The target was a YCII-related domain-containing protein from the Terrabacteria group.

Target sequence: MKYLFLLYGTPLDEQSAEEQRETYTAYKAANEALAKAGVLIDCAPLQPVSASTTVQVRDGETLLTDGPAAEIKEHFGGYTLVECADLDEALRWAALMPAANGGSVEVRPLVPVEVPA

Starting nanobody, numbered sequentially along the chain: QVQLVESGGGLVQAGGSLRLSCAASRRTPKLYSMAWFRQAPGKEREFVAKIILSSGSTTYGDSVKGRFTISRDNAEYLVYLQMDSLKPEDTAVYYCAANAGATNDTDDAFFVYWGQGTQVTVSS

Predicted starting complex, target first:
């Protein structure tokens, strides 16, 4: 089963250059451990929400708004996608992520969807 | 890169004591916990002890409870393993390990940084 980890922590633009390197190093190591265990599908850090743009189409008109589509609960900074046996295993891996230490990791199961050929 | 360096291993008679040290590199990201594992020849790697660096909370493997003490010196980026009442069964390579995530697991898969190990030999 596939699970998405939504990683919430201190935004990179609120960190010193040294802190950013430490954050990157910690996530790289955690994701390498997931890869070594064979559970890692994908991962990426995200730019701060200030770099986001929201697109809507209403009555045939394209609307562009700076910022995220929904209110920001916390500082969403990236994702990790895993495949493992069940939610209990996914939660064990999620706890390994640096965001679990002082921040938050939201674990969301993927809907198993087959795309028609 | 995070580097962990163990020291203090050696040969000791049964009933004796040793103190192992593990130094983490200064460029280490904020670590959550550090631990000791050991591996005897032909055996699987075994959890020995863990310390949570922020709180000082400790966890011990059943085979070493009451005989081994893990401790920290956060100002020097050091973790120690005091091994008392040593037995020949404690003979192994001892590894320092660490992680930055907040796992409570003691399985070695949940430790992302590892040292090269130091040999401890307990003679009868």

All structures and outcomes here were computer predictions, with no experiment to confirm them.

## Mutant 1: T28R

T28R gave a worse predicted binder than the starting design. The mutation replaced a small threonine in CDR1 with a long, positively charged arginine. Neither version could be placed reliably on the target, so no contacts explained the difference. The starting design remained the running best.

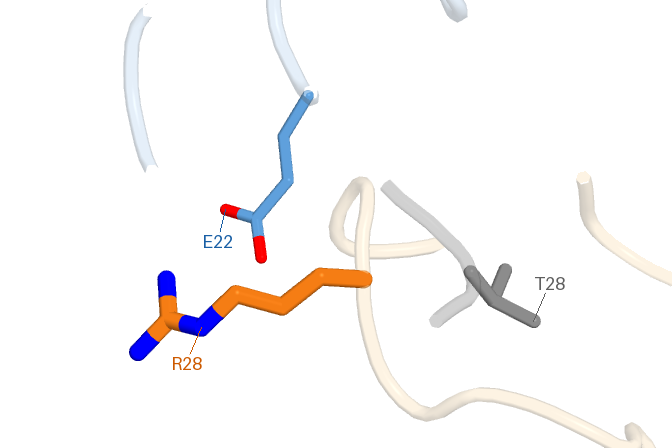
T28R near target E22, with the old side chain in gray, the new one in orange and the target in blue. Dashes in these pictures mark polar contacts in a single prediction; the text follows the consensus of the predictions, so the two can differ.

## Mutant 2: T103S

T103S was a probable improvement against the target. With threonine at this CDR3 position, the nanobody had no well-defined placement. With serine it settled onto a target helix, where S103 made a backbone-to-backbone hydrogen bond with target A95 and rested against target L96. Serine lacks the methyl branch of threonine, and removing that bulk may have let the two backbones meet. This mutant became the running best.

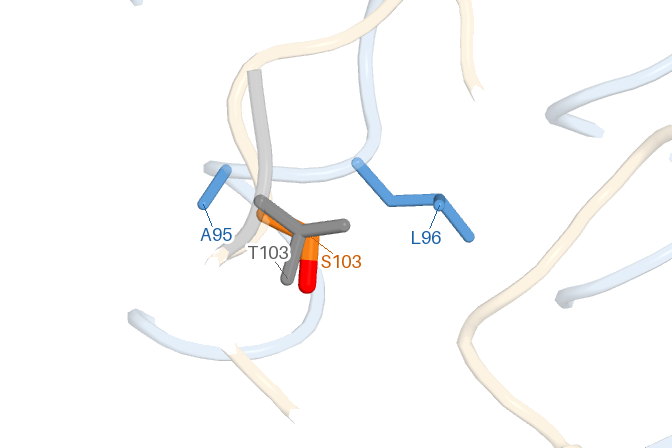
T103S with target A95 and L96.

## Mutant 3: D105N

D105N, when placed in the running best, shifted predicted binding sharply for the worse. D105 in CDR3 had formed a salt bridge with target R92, and with asparagine the complex could no longer be modelled with confidence. Asparagine is close to aspartate in size but neutral, which pointed to the lost negative charge as the cause. The mutation was dropped.

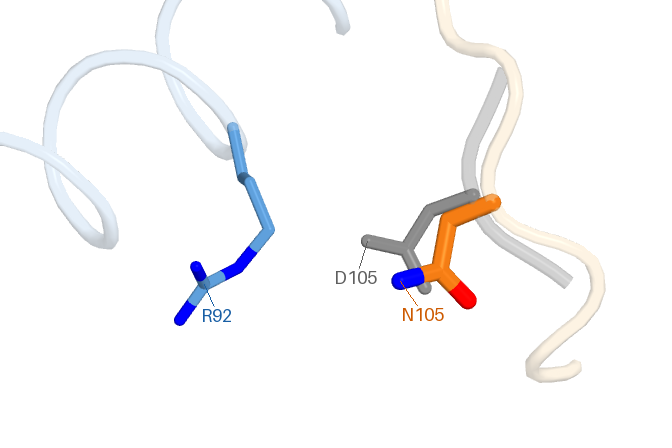
D105N with target R92.

## Mutant 4: T28K and D105E

With T28K and D105E in the binder, predicted binding improved. K28 lay against target E22, as threonine had, while E105 stayed in contact with target R92 without the salt bridge that aspartate had made.

Lysine may have suited its acidic neighbor, though charge alone was a doubtful explanation, since arginine had done worse there in the starting design. This mutant could not separate the effects of the two mutations, and both were carried into the new running best.

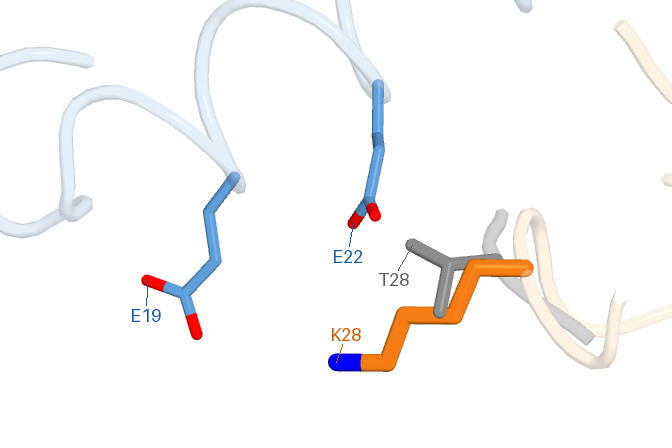
T28K with target E19 and E22.

## Mutant 5: K30R

The takeaway for K30R was that predicted binding held about steady. K30 in CDR1 only grazed target N101, and arginine did the same. Exchanging one long, positive side chain for another at the rim of the interface seemed to matter little, and the running best kept K30.

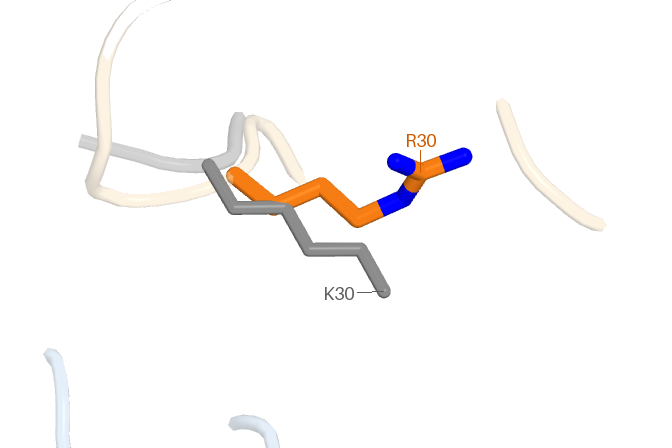
K30R, with no target residue close enough to be drawn.

## Mutant 6: F111V

F111V made a better binder in the prediction. F111 in CDR3 had no consistent contact with the target, whereas valine brushed target A33. The neighboring binder residue, F110, also gained contact with target L96. Removing the large ring may have let the loop sit so that F110 could reach this hydrophobic side chain, which would make the benefit mostly indirect. F111V joined T28K, T103S and D105E in the running best.

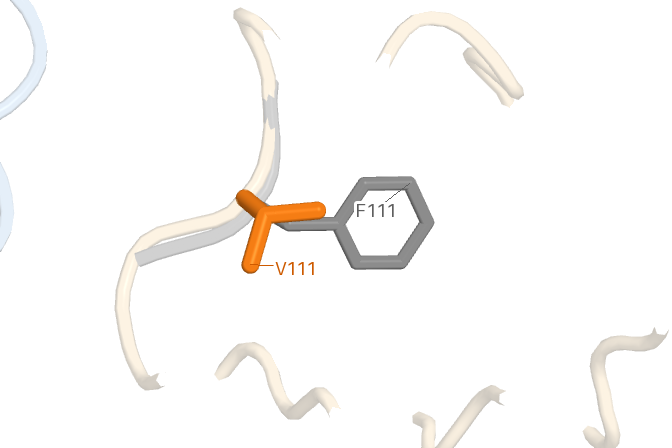
F111V, with no target residue near enough to appear.

## Mutant 7: Y32W and E105N

Y32W with E105N was a probable impairment, and a large one. Y32 in CDR1 had leaned on target N101, and E105 on target R92, but the double mutant had no dependable placement. Asparagine at binder position 105 had already been damaging alone, so the lost charge could have been enough. Any effect of the bulkier tryptophan remained unknown, and neither mutation was kept.

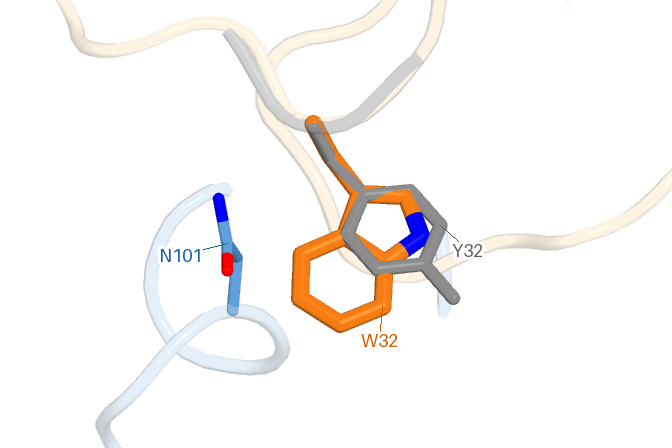
Y32W laid onto the earlier design's pose, with target N101.

## Mutant 8: E105D

E105D, when placed in the running best, left predicted binding about where it was. The return to aspartate turned a simple contact with target R92 back into a salt bridge, and binder S103 regained packing against target A95, without a clear overall benefit.

Either acid apparently served here. That hinted that T28K had supplied the gain in mutant 4, although F111V had since changed the background. The running best kept E105.

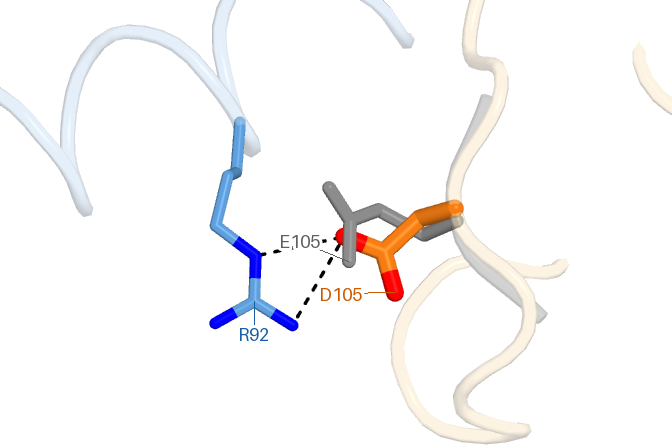
E105D with target R92.

## Mutant 9: A100F

With A100F in the binder, predicted binding worsened greatly. Binder A100, in CDR3, had used its backbone to hydrogen bond with target N101, and with phenylalanine no convincing complex emerged. A backbone bond needs a close approach, and a large ring probably could not fit where the loop ran so near the target. Alanine was retained.

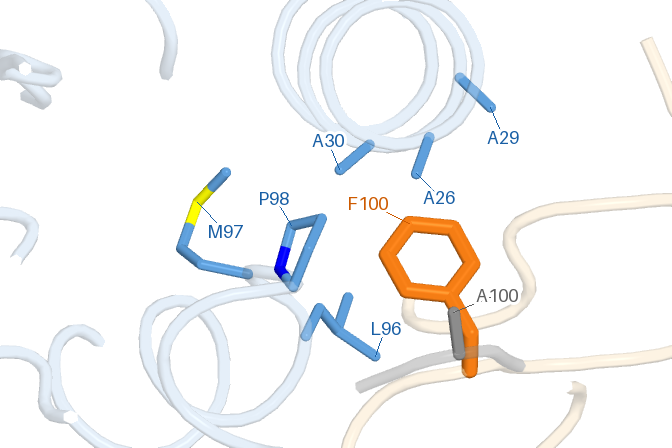
Binder A100F with target A26, A29, A30, L96, M97 and P98.

## Mutant 10: N104T

For N104T, the takeaway was essentially unchanged predicted binding. Neither asparagine nor threonine at this CDR3 position made lasting contact with the target. Although it sat between the interface residues S103 and E105, the side chain probably faced away from the target, which would explain why the exchange was tolerated. The running best kept N104.

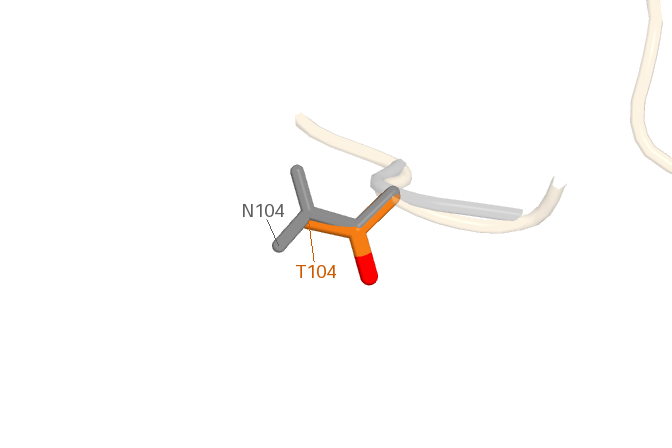
N104T, with no target residue within drawing range.

## Mutant 11: A109F

A109F produced a far worse predicted binder. A109 in CDR3 had made only glancing contact with target W93, and with phenylalanine the nanobody's position became uncertain. Aromatic rings can pack well together, but only when there is room for both. The result suggested that the space beside the target's tryptophan was too tight, and the mutation was discarded.

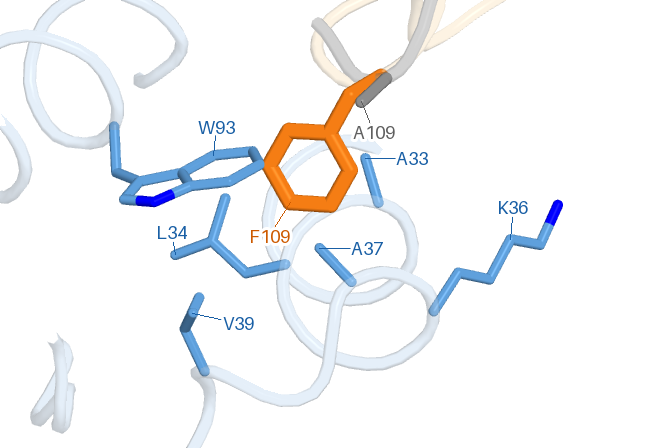
A109F laid onto the earlier design's pose, with target A33, L34, K36, A37, V39 and W93.

## Mutant 12: K28D

K28D was predicted to impair binding to the target severely. Lysine had rested against target E22, while the aspartate mutant could not be placed reliably. The mutation shortened the side chain and put a negative charge near a glutamate, so repulsion plausibly added to the loss of contact. K28 stayed in the running best.

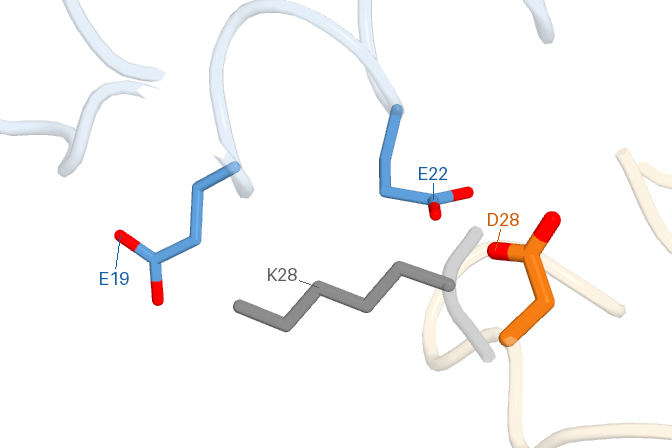
K28D laid onto the earlier design's pose, with target E19 and E22.

## Mutant 13: S103V

S103V, when placed in the running best, caused a large unfavorable shift in predicted binding. Serine had provided a backbone hydrogen bond with target A95 and contact with target L96, whereas valine left the complex poorly defined. Valine branches at its beta carbon, like the original threonine, which had also given no clear placement. Together they suggested that a branch here kept CDR3 off the helix. Serine was retained.

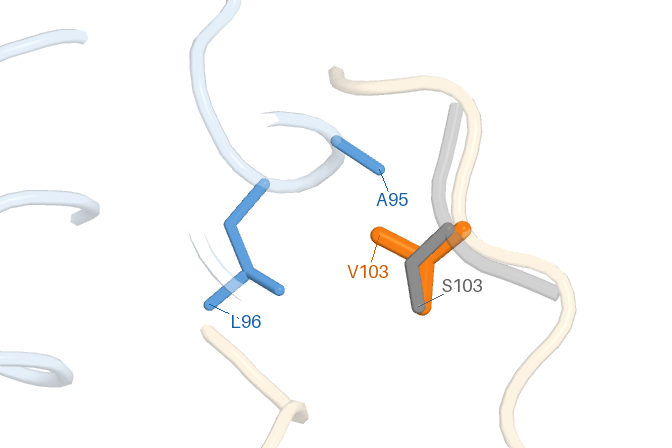
S103V with target A95 and L96.

## Mutant 14: V111I and Y113F

The computed verdict on V111I with Y113F was much weaker binding. In CDR3, V111 had lightly touched target A33 and Y113 had sat against target A29, but the double mutant had no trustworthy arrangement on the target. Both changes were conservative, one adding a carbon and the other removing a hydroxyl. The contacts did not explain so large a loss or show which mutation caused it, and both were dropped.

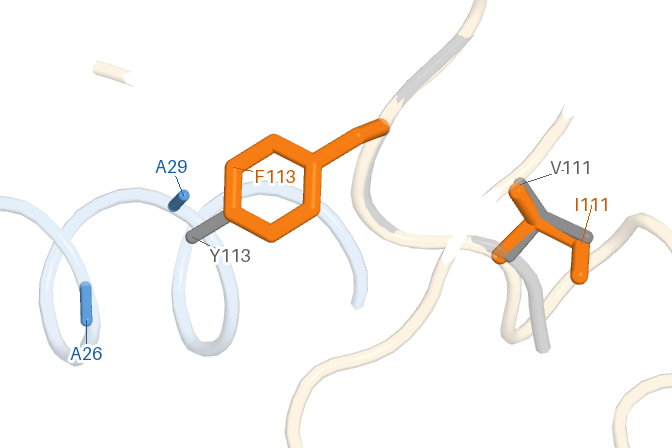
Y113F and V111I laid onto the earlier design's pose, with target A26 and A29.

## Mutant 15: G101S

The takeaway for G101S was that predicted binding deteriorated badly. G101 in CDR3 had skimmed target A95, L96, M97, P98 and N101, and with serine the nanobody lost its defined position. Glycine has no side chain and can adopt backbone angles that are difficult for other residues. Either property could have been needed where the loop hugged the target, and the running best kept G101.

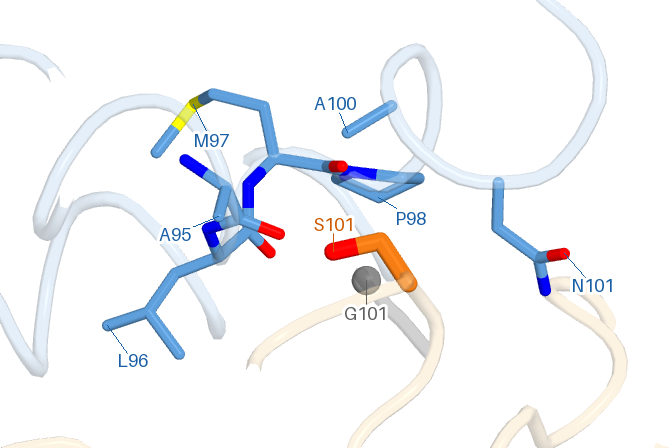
Binder G101S laid onto the earlier design's pose, with target A95, L96, M97, P98, A100 and N101.

## Mutant 16: Y32Q

Y32Q gave a much poorer binder in the prediction. Tyrosine had packed against target N101, whereas glutamine found no stable contact. The damage reached CDR3, where binder A102 and S103 lost their backbone hydrogen bonds with target A95, and S103 also came away from target L96. A new salt bridge between binder E105 and target R92 did not compensate. The tyrosine ring probably helped hold CDR3 against the helix, and it was retained.

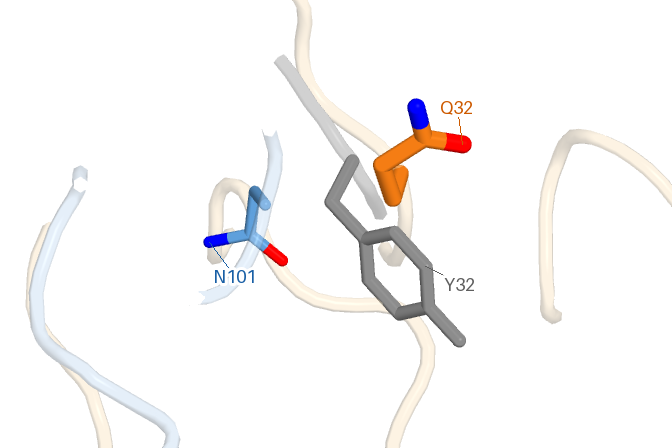
Y32Q with target N101.

## Mutant 17: K28I

K28I was a probable impairment on a large scale. Lysine's contact with target E22 gave way to a complex too uncertain to interpret. Isoleucine is branched and hydrophobic, and probably made a poor partner for that acidic surface. Threonine, also branched but polar, had allowed a defined complex in mutant 2, so branching alone was an unlikely cause. The mutation was not carried forward.

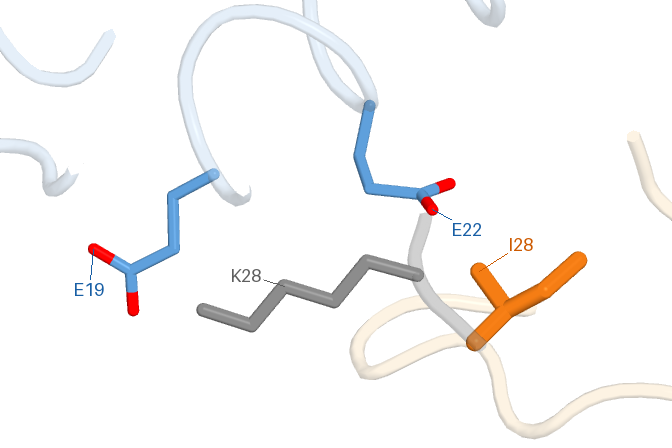
K28I laid onto the earlier design's pose, with target E19 and E22.

## Mutant 18: P29R and Y113D

P29R and Y113D, when placed in the running best, moved predicted binding steeply downward. Binder P29 in CDR1 had rested on target A26, and binder Y113 on target A29, while the double mutant had no reliable placement. Each mutation put a charge where a ring had covered a small nonpolar side chain, and losing proline may also have loosened CDR1. Either or both could have been responsible, and neither was kept.

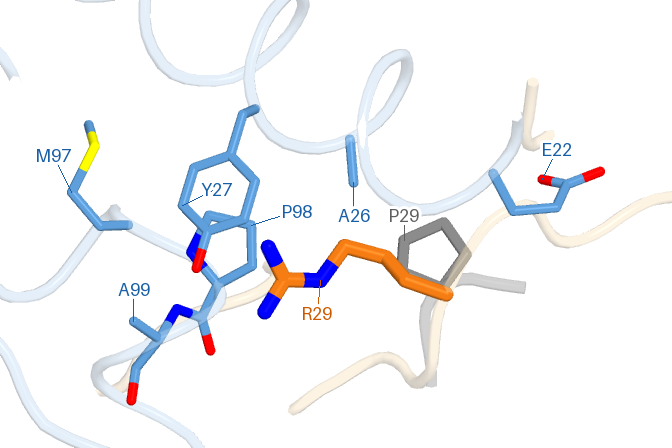
P29R laid onto the earlier design's pose, with target E22, A26, Y27, M97, P98 and A99.

## The final design and what the target favored

The best design overall was mutant 6, carrying T28K, T103S, D105E and F111V. It was predicted to bind far better than the starting nanobody, with moderate confidence in the modelled interface.

Final sequence: QVQLVESGGGLVQAGGSLRLSCAASRRKPKLYSMAWFRQAPGKEREFVAKIILSSGSTTYGDSVKGRFTISRDNAEYLVYLQMDSLKPEDTAVYYCAANAGASNETDDAFVVYWGQGTQVTVSS

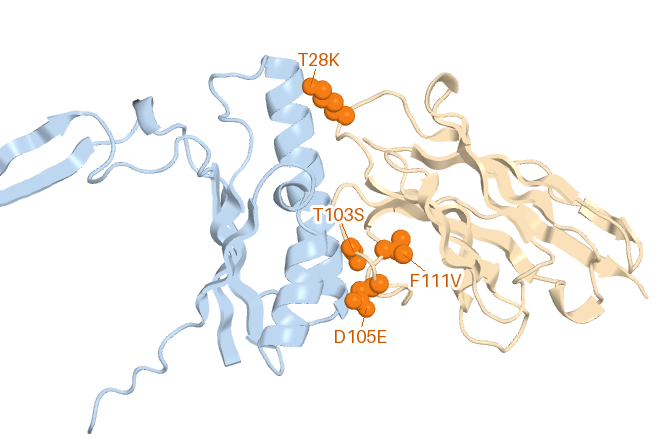
The whole final complex, with the target in pale blue, the binder in pale orange and the side chains that differ from the start as orange spheres.

The predictions favored a CDR3 that lay close enough to the target to bond through its backbone, with binder A100 reaching target N101, and binder A102 and S103 reaching target A95. This stretch did best with small residues: alanine at 100, glycine at 101 and unbranched serine at 103. Binder position 105 called for an acid, either aspartate or glutamate, opposite target R92.

Further along CDR3, the favored design supplied hydrophobic packing. Binder F110 lay on target R92, W93 and L96, binder V112 on target A29, A30 and L96, and binder Y113 on target A29, though none of these binder residues was varied alone. Valine was preferred to phenylalanine at binder position 111. In CDR1, the predictions favored lysine at 28 beside target E22 and tyrosine at 32 against target N101. Binder P29 on target A26 and framework Q1 on target T25 completed the interface.

The predictions argued against bulky rings at binder positions 100 and 109, even a serine at 101, beta branching at 103, a neutral amide at 105, glutamine at 32, and aspartate or isoleucine at 28, where arginine had also fared worse in the starting design. The paired changes at 111 and 113, and at 29 and 113, were strongly disfavored too. Mild exchanges at the peripheral binder positions 30 and 104 were tolerated but brought no predicted gain.